# Shaping a helical minibinder against FlgN

A tryptophan lies among the helices of the flagellar protein FlgN from Oscillospiraceae, flanked by aliphatic side chains and arginines. A 68-residue minibinder is modelled with its first helix running along this surface. All structures and outcomes described here come from computation, and none has been measured in an experiment.

Target sequence: MLTPEHFSRAMATEKAMYRALTDLEELTGELAQAANRNDRVSLRMYLSLRQEPLEQLAQHKAALDRQCASLPEPDGRMLRELLNQPSPPACPGSEELVRQVARTRALWERVVRADRQISLKLTGSSSFYNKEKPAL

Starting binder sequence: MSDRSEIIIEMLISLIQLIILMNRDPESSEKDGENFKEFLKEVYDIVNSEEDPEEVIEKLEEIIRKIR

Predicted starting complex, target first:
Amino acid sequence: MLTPEHFSRAMATEKAMYRALTDLEELTGELAQAANRNDRVSLRMYLSLRQEPLEQLAQHKAALDRQCASLPEPDGRMLRELLNQPSPPACPGSEELVRQVARTRALWERVVRADRQISLKLTGSSSFYNKEKPAL
Amino acid sequence: MSDRSEIIIEMLISLIQLIILMNRDPESSEKDGENFKEFLKEVYDIVNSEEDPEEVIEKLEEIIRKIR
Repeated sequence: MLTPEHFSRAMATEKAMYRALTDLEELTGELAQAANRNDRVSLRMYLSLRQEPLEQLAQHKAALDRQCASLPEPDGRMLRELLNQPSPPACPGSEELVRQVARTRALWERVVRADRQISLKLTGSSSFYNKEKPAL
Repeated sequence: MSDRSEIIIEMLISLIQLIILMNRDPESSEKDGENFKEFLKEVYDIVNSEEDPEEVIEKLEEIIRKIR
């Protein structure tokens, strides 16, 4: 049976992921502005700075997976559903965790969309202008 | 490889990382999460072994379309 301590540990990790995603969102906004200016030095800098929060996200995802795997199978499966399913099962005491998971997912999707928009701009602009512009 | 092409490739690698981490499916083996570094190594092998930056970009975009 999942306990308040299980929820609290998962919540702490989810909040850490949310913080890393907040850092990523800020850096991605700076990246978009650098792309609009064609500022390649800033682009390289912001891409490099994004590596730390990306590593943190990977570590936190692994920590949640390890927590689920450390539990008896029924409890581990329930926690995986609470963390990963869009419509998680009802579980007493999980409401705050589920709310945080939803907030984290929404932010993650927002960062992916912003990243994708920058990538599409750069590849479209690069494809057209690179064939026209490279000095060689 | 031009500085601009390197930036675009780095952007696409980063986007692949974000999508894979976000979309880890419980029904898929979570062992893929443990092999995250191996997957990134394969992505970097594409980058390092291709001569034409535009071909590298196309391959990375294809990966993005598949992993959604």

Each variant is built from the baseline, the best design so far, and compared with it. Mutations are always in the binder.

## Along the first helix

The first variant combines Asp3 to Glu, Ser14 to Trp and Met22 to Leu. On the target, Asp3 forms a salt bridge with Arg44, Ser14 hydrogen-bonds to Arg50, and Met22 lies against Arg105, Trp108, Glu109 and Val112. Predicted binding is essentially unchanged. Glu3 pairs with both Arg40 and Arg44, Trp14 trades the hydrogen bond for packing, and Leu22 turns toward the target's Met17 and Leu57. Gains and losses may cancel.

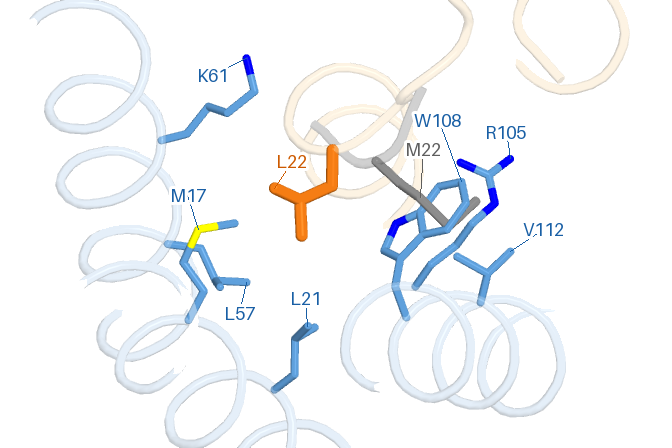
Met22 to Leu near target Met17, Leu57 and Trp108, with the old side chain gray, the new one orange and target residues blue. Only one of the repeated predictions is pictured each time, with dashes for its possible hydrogen bonds; the text follows the consensus of the predictions, so the two can differ.

Next come Glu10 to Gln, Leu18 to Phe and Phe36 to Val. Glu10 grazes the target's Leu47, Phe36 has no lasting partner, and Leu18 sits among the target's Leu24, Leu54, Trp108, Val111 and Val112. Predicted binding is sharply reduced. Phe18 keeps those neighbours, but its backbone bond to Trp108 goes, as does binder Met22's hold on Arg105. The ring may be too bulky, though losing Phe36 could also unsettle the binder's fold.

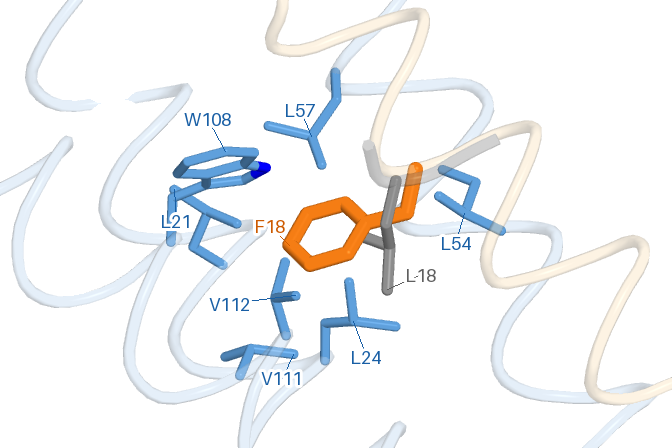
Leu18 to Phe among target Leu24, Leu54, Trp108 and Val112.

Another variant carries Ile7 to Thr, Glu10 to Tyr and Arg24 to Thr. Ile7 rests on the target's Arg40, Leu43 and Arg44, Glu10 is near Leu47, and Arg24 faces the like charge of Lys61. The result is little change in predicted binding. The binder docks differently, however, with Thr7 on the target's Trp108 and Val112 and Tyr10 on Tyr129, so this says little about the original contacts.

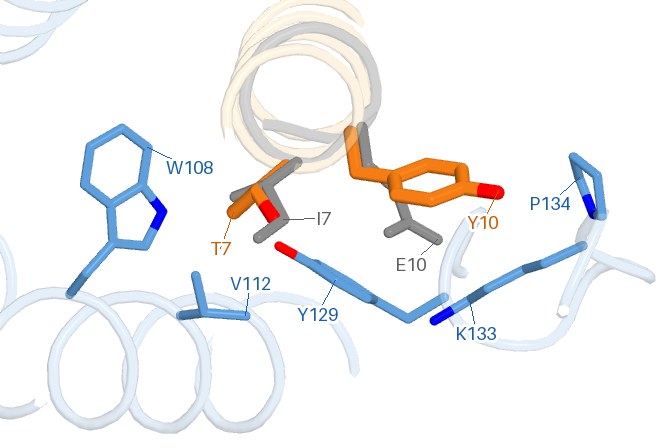
Ile7 to Thr and Glu10 to Tyr near target Trp108, Val112 and Tyr129, with the old binder laid onto the new pose.

## The arginine patch and the middle of the site

Arg4 to Lys alters a residue lying close to the target's Arg40, which shares its positive charge. Predicted binding stays level. Lys4 leans against Arg40, and since the charge is retained, any repulsion probably persists.

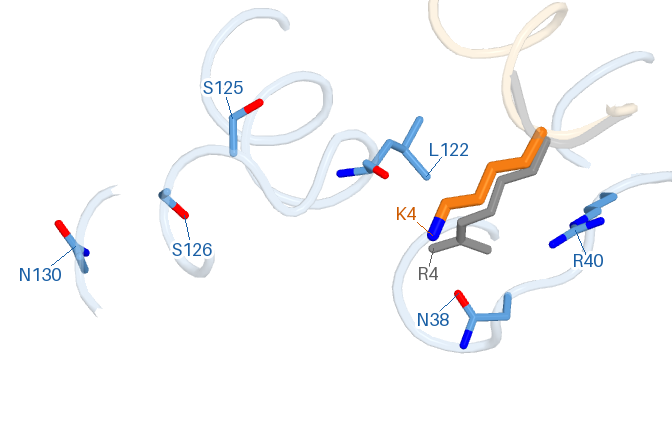
Arg4 to Lys near target Arg40 and Leu122.

Glu6 to Gln neutralizes a side chain that forms a salt bridge with the target's Arg44. This leaves predicted binding unchanged. Gln6 still hydrogen-bonds to the arginine and lies against it, suggesting that a neutral polar partner suffices here.

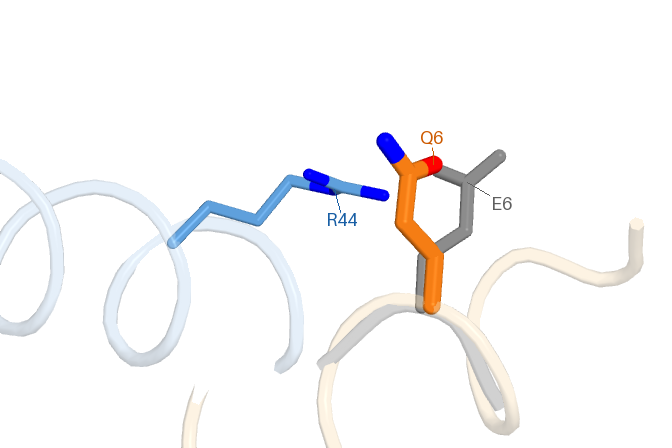
Glu6 to Gln beside target Arg44.

Met11 to Gln changes a residue nestled among the target's Leu31, Leu47, Asp115, Ile118 and Ser119. Predicted binding is improved, and this variant becomes the baseline. Gln11 keeps much of the packing, reaches Leu122, and hydrogen-bonds to both the side chain and backbone of Asp115. Glutamine is about as long as methionine but ends in an amide, which likely satisfies polar groups that methionine merely covers.

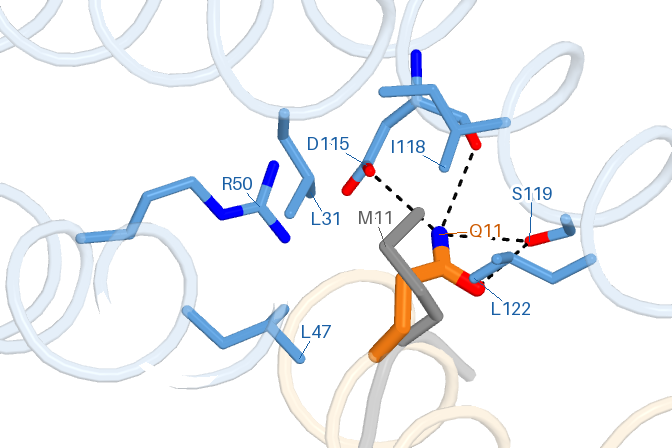
Met11 to Gln among target Leu47, Asp115, Ile118, Ser119 and Leu122.

Glu10 to Pro, Leu15 to Pro and Glu58 to Phe arrive together. Glu10 now rests on the target's Leu47, Leu15 covers Asp115 and Arg116, and Glu58 makes no stable contact. Predicted binding is greatly reduced, and the binder cannot be placed reliably. Proline lacks the backbone NH that a helix needs, so the pair of prolines plausibly disrupts the main binding helix.

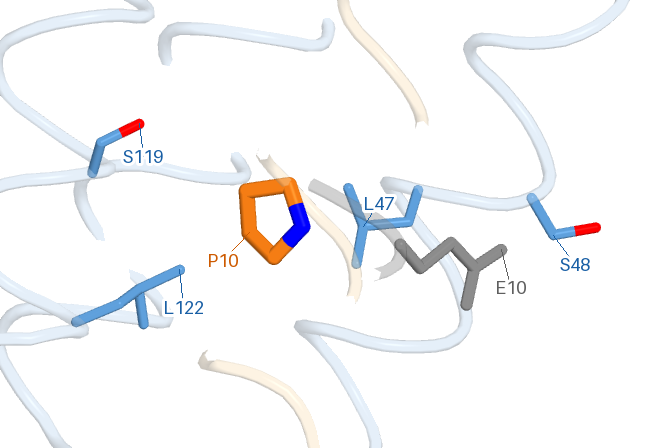
Glu10 to Pro near target Leu47, with the variant laid onto the earlier design's pose.

The following variant has Asp3 to Trp, Glu10 to Leu and Arg24 to His. Asp3 and Arg24 form salt bridges with the target's Arg44 and Asp65, respectively, while Glu10 touches Leu47. Predicted binding holds about steady. The pose is again different, with Trp3 and Leu10 both at the target's Trp108 and His24 at Arg40. The new hydrophobic side chains may favor another docking arrangement.

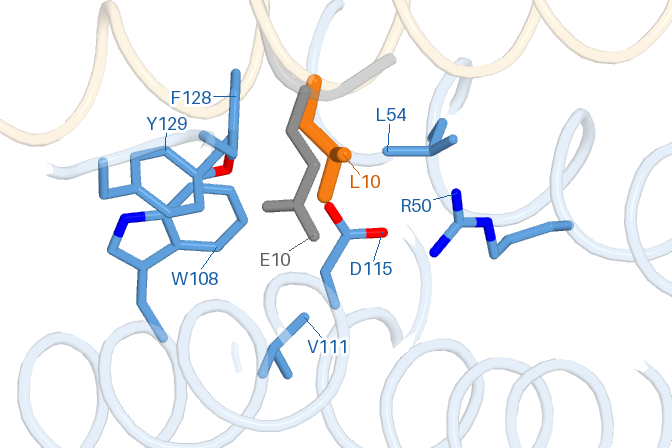
Glu10 to Leu near target Leu54 and Trp108, with the old binder laid onto the new pose.

## Around Trp108 and the outer helices

Glu62 to Lys reverses a charge on the binder's third helix, at a position with no regular target partner. No real change in predicted binding follows. Lys62 finds no partner either, which probably explains the indifference.

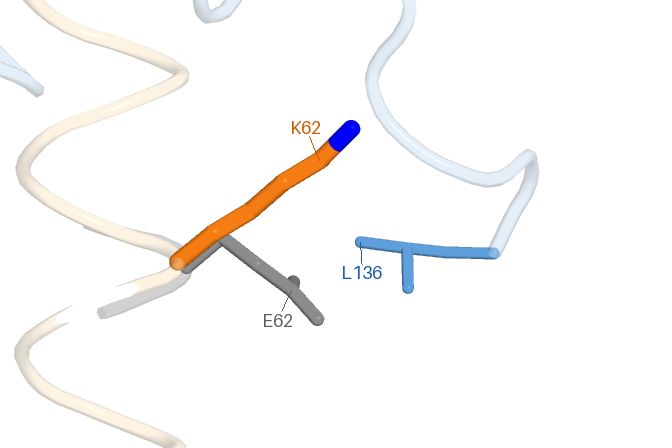
Glu62 to Lys, shown with target Leu136.

Glu6 to Asp, Leu15 to Lys and Ile19 to Leu form the next variant. On the target, Glu6 pairs with Arg44, Leu15 covers Asp115 and Arg116, and Ile19 touches Val112. Predicted binding is reduced. Asp6 and Leu19 keep their partners and Lys15 hydrogen-bonds to Ser119, but the binder shifts, pulling Gln11 off the target's Ile118 and Leu18 off its Leu24. A long, positive side chain near Arg116 may be unwelcome, although no mutation is isolated here.

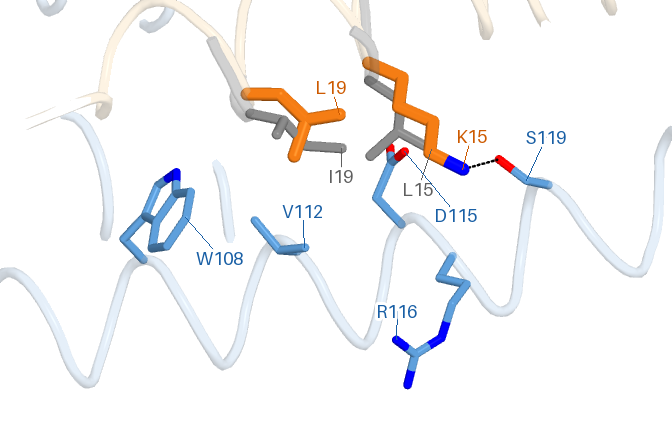
Leu15 to Lys and Ile19 to Leu near target Val112, Asp115, Arg116 and Ser119.

Leu21 to Val shortens a binder side chain that contacts the target's Ala58 and Trp108. Predicted binding is about the same. Val21 keeps Ala58 and exchanges Trp108 for Leu57, while binder Gln17 gains a hydrogen bond to the target's Gln51. Small rearrangements seem to absorb the lost bulk.

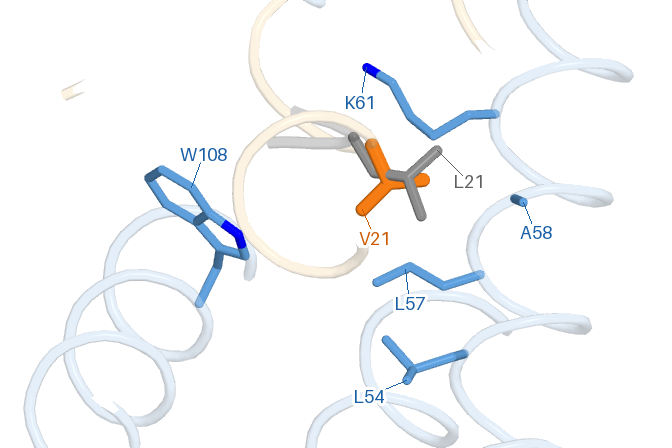
Leu21 to Val near target Leu57, Ala58 and Trp108.

Glu58 to Ser removes a charge that has no persistent contact with the target. The effect on predicted binding is negligible. Ser58 also stays clear, and a new backbone hydrogen bond from binder Arg68 to the target's Arg116 brings no evident benefit.

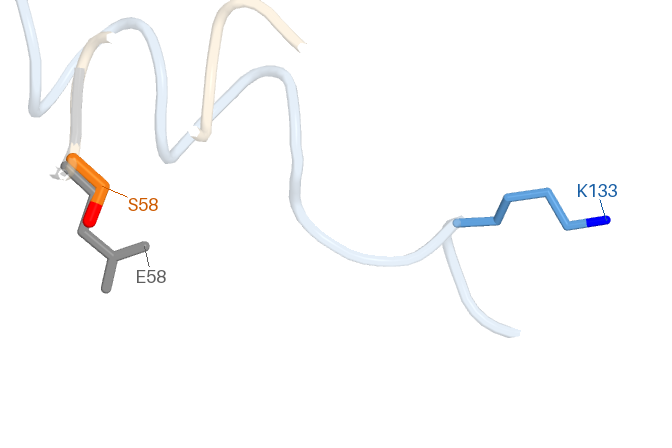
Glu58 to Ser, shown with target Lys133.

On the binder's second helix, Asp32 to Asn alters another residue without a fixed partner. Predicted binding is again unchanged. Asn32 only brushes the target's Asp65, probably too lightly to matter.

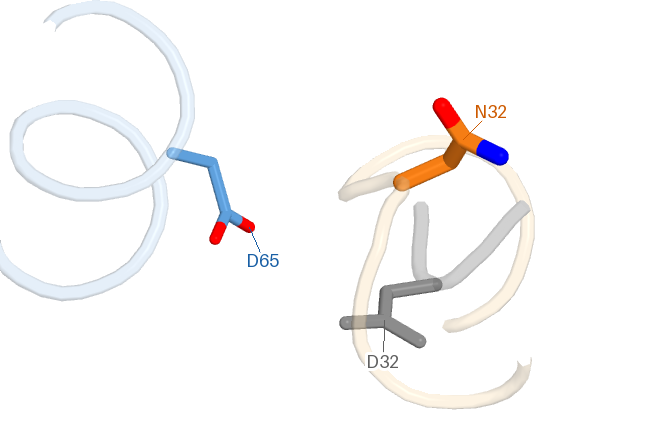
Asp32 to Asn near target Asp65.

Leu15 to Gln, Leu21 to Tyr and Met22 to Arg are then combined. On the target, Leu15 covers Asp115 and Arg116, Leu21 meets Ala58 and Trp108, and Met22 spans Arg105 to Val112. Overall, predicted binding is little changed. Gln15 hydrogen-bonds to Ser119 and Tyr21 lies against Leu57, Lys61 and Trp108. However, Arg22 approaches the positive Arg105, and binder Leu18 loses its packing against Trp108, which may offset the gains.

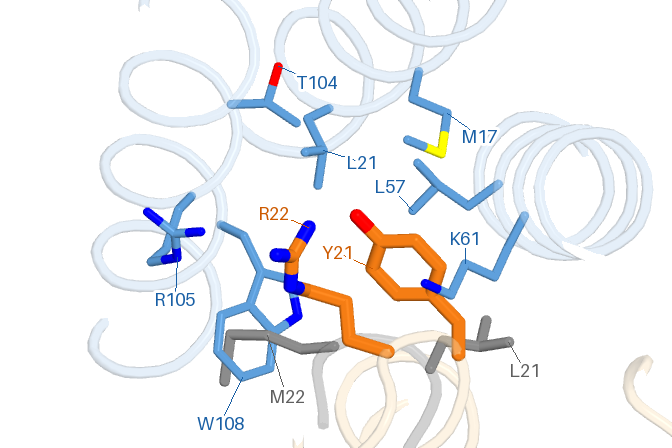
Leu21 to Tyr and Met22 to Arg near target Leu57, Lys61, Arg105 and Trp108.

The next variant carries Leu18 to Tyr, Ile19 to Leu and Glu61 to Phe. Leu18 occupies the hydrophobic pocket beside the target's Trp108, Ile19 touches Val112, and Glu61 skims Thr123. A large reduction in predicted binding results. Tyr18 stays in the pocket, Leu19 moves to Arg116 and Phe61 settles on Thr123. As with Phe18, binder Met22 loses Arg105. The repetition suggests that an aromatic ring at position 18 crowds the site, though both cases include other mutations.

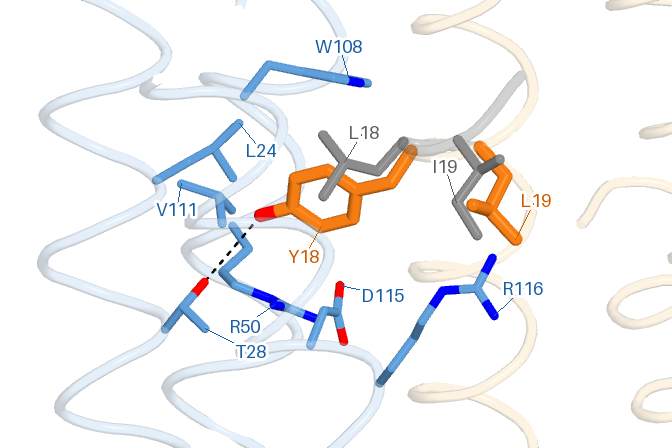
Leu18 to Tyr and Ile19 to Leu near target Leu24, Trp108, Val111 and Arg116.

Leu15 to Ser, Met22 to Ala and Glu58 to Lys come next. Leu15 lies over the target's Asp115 and Arg116, Met22 stretches across Arg105, Trp108, Glu109 and Val112, and Glu58 is unengaged. Here predicted binding is improved, and the variant becomes the baseline, retaining Gln11. Ser15 hydrogen-bonds to Asp115 and Ser119, Ala22 keeps only Trp108, and Lys58 reaches Phe128. Binder Gln11 and Gln17 add hydrogen bonds to the target's Arg50 and Gln51. Smaller side chains may let the helix settle into this polar network, but the credit belongs to the combination.

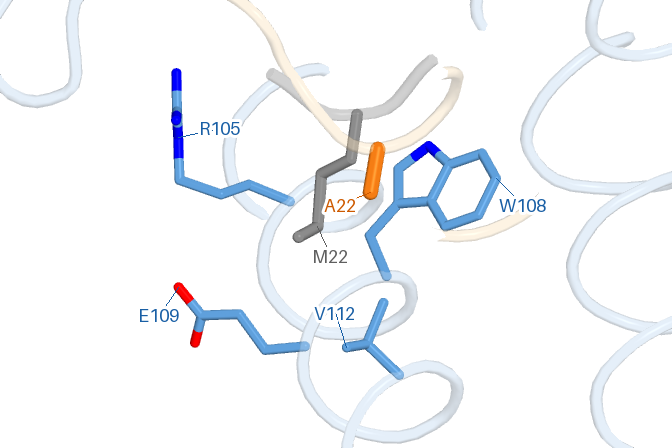
Met22 to Ala near target Arg105, Trp108, Glu109 and Val112.

## The arginines at the rim

Ile7 to Arg is joined by Leu12 to Ile and Glu61 to Ala. Ile7 sits against the target's Arg40, Leu43 and Arg44, while Leu12 lightly contacts Ser119 and Glu61 skirts Thr123, Ser127 and Tyr129. Predicted binding is severely reduced, with no dependable model of the complex. Arg7 would put a positive charge between target arginines, a plausible cause, but the other mutations may contribute.

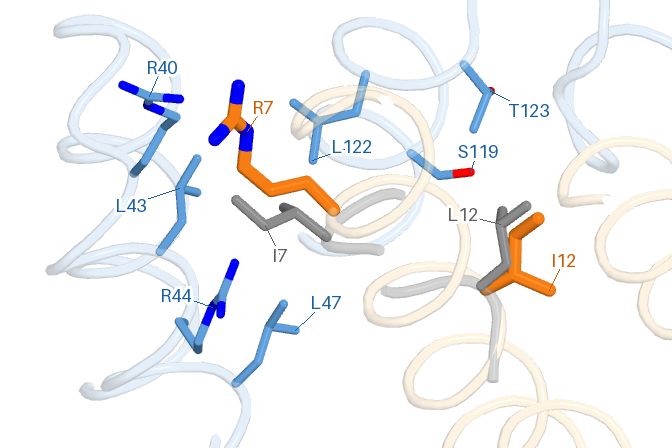
Ile7 to Arg and Leu12 to Ile near target Arg40, Leu43, Arg44 and Ser119.

Arg4 to Met, Asp25 to Ser and Arg68 to Glu make up another variant. Arg4 lies near the target's Arg40 and hydrogen-bonds to the backbone of Leu122, Asp25 grazes Asn84, and Arg68 is close to Arg116. Predicted binding shows no clear change. Met4 rests on Arg40, Ser25 stays by Asn84, and Glu68 forms a salt bridge with Arg116. The lost hydrogen bond and looser packing around binder Leu18 could offset the better charge pairing.

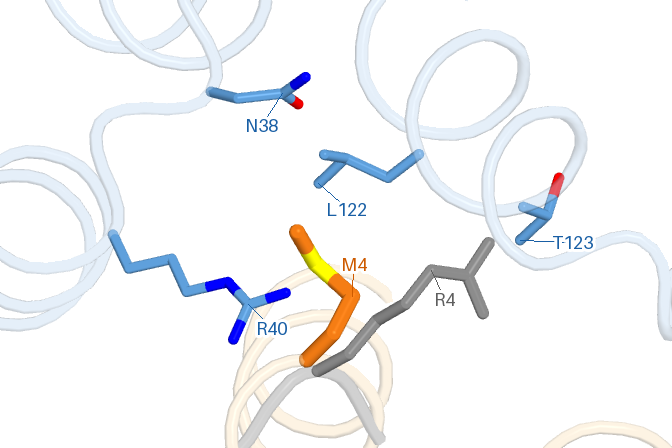
Arg4 to Met near target Arg40 and Leu122.

Arg68 to Glu is also tried alone, replacing the positive charge beside the target's Arg116. Predicted binding remains unchanged. The salt bridge forms again, but an ion pair at the binder's terminus, probably mobile and exposed to water, may be worth little.

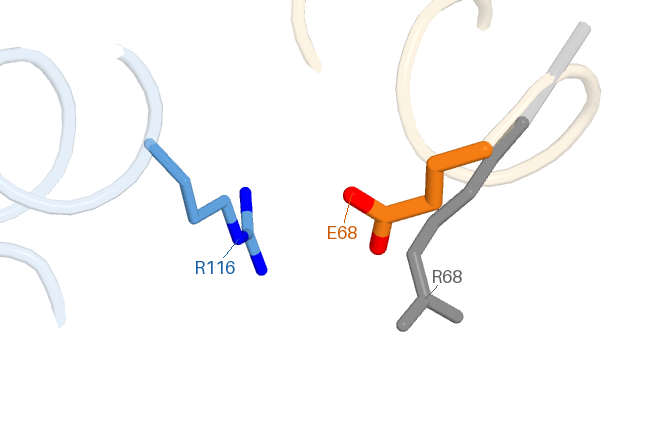
Arg68 to Glu beside target Arg116.

## What this surface of FlgN wants

The best design overall carries Met11 to Gln, Leu15 to Ser, Met22 to Ala and Glu58 to Lys. Its predicted binding is improved over the start, and its interface is modelled with confidence.

Final binder sequence: MSDRSEIIIEQLISSIQLIILANRDPESSEKDGENFKEFLKEVYDIVNSEEDPEEVIKKLEEIIRKIR

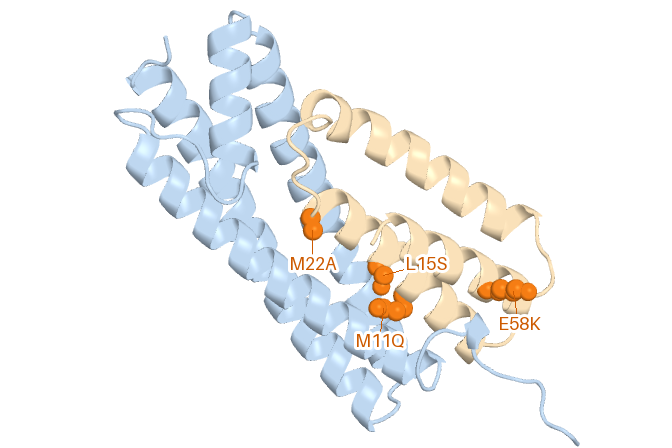
The final complex, with the target pale blue, the binder pale orange and side chains that differ from the start as orange spheres.

The predictions favor an unbroken first helix with a polar middle and hydrophobic contacts on either side. The clearest preference is glutamine at binder position 11, which packs against the target's Leu47, Ile118 and Leu122 while hydrogen-bonding to Arg50, Asp115 and Ser119. Serine at binder position 15 extends that network, and Ser14 and Gln17 engage the target's Arg50 and Gln51.

Around the target's Trp108, the models favor leucine at binder position 18, tolerate several sizes at 21, and need no more than alanine at 22. At the other end, binder Ile7 lies against the target's Arg40, Leu43 and Arg44, supported by an acid at position 3 and an acidic or neutral polar side chain at 6. Binder Lys58 adds a contact with Phe128, though its separate value is untested.

The features to avoid, each seen only alongside other mutations, are prolines in the first helix, aromatic rings at position 18, and positive charges at 7 or 15. Changing peripheral charges one at a time does little for predicted binding, even when a new salt bridge forms.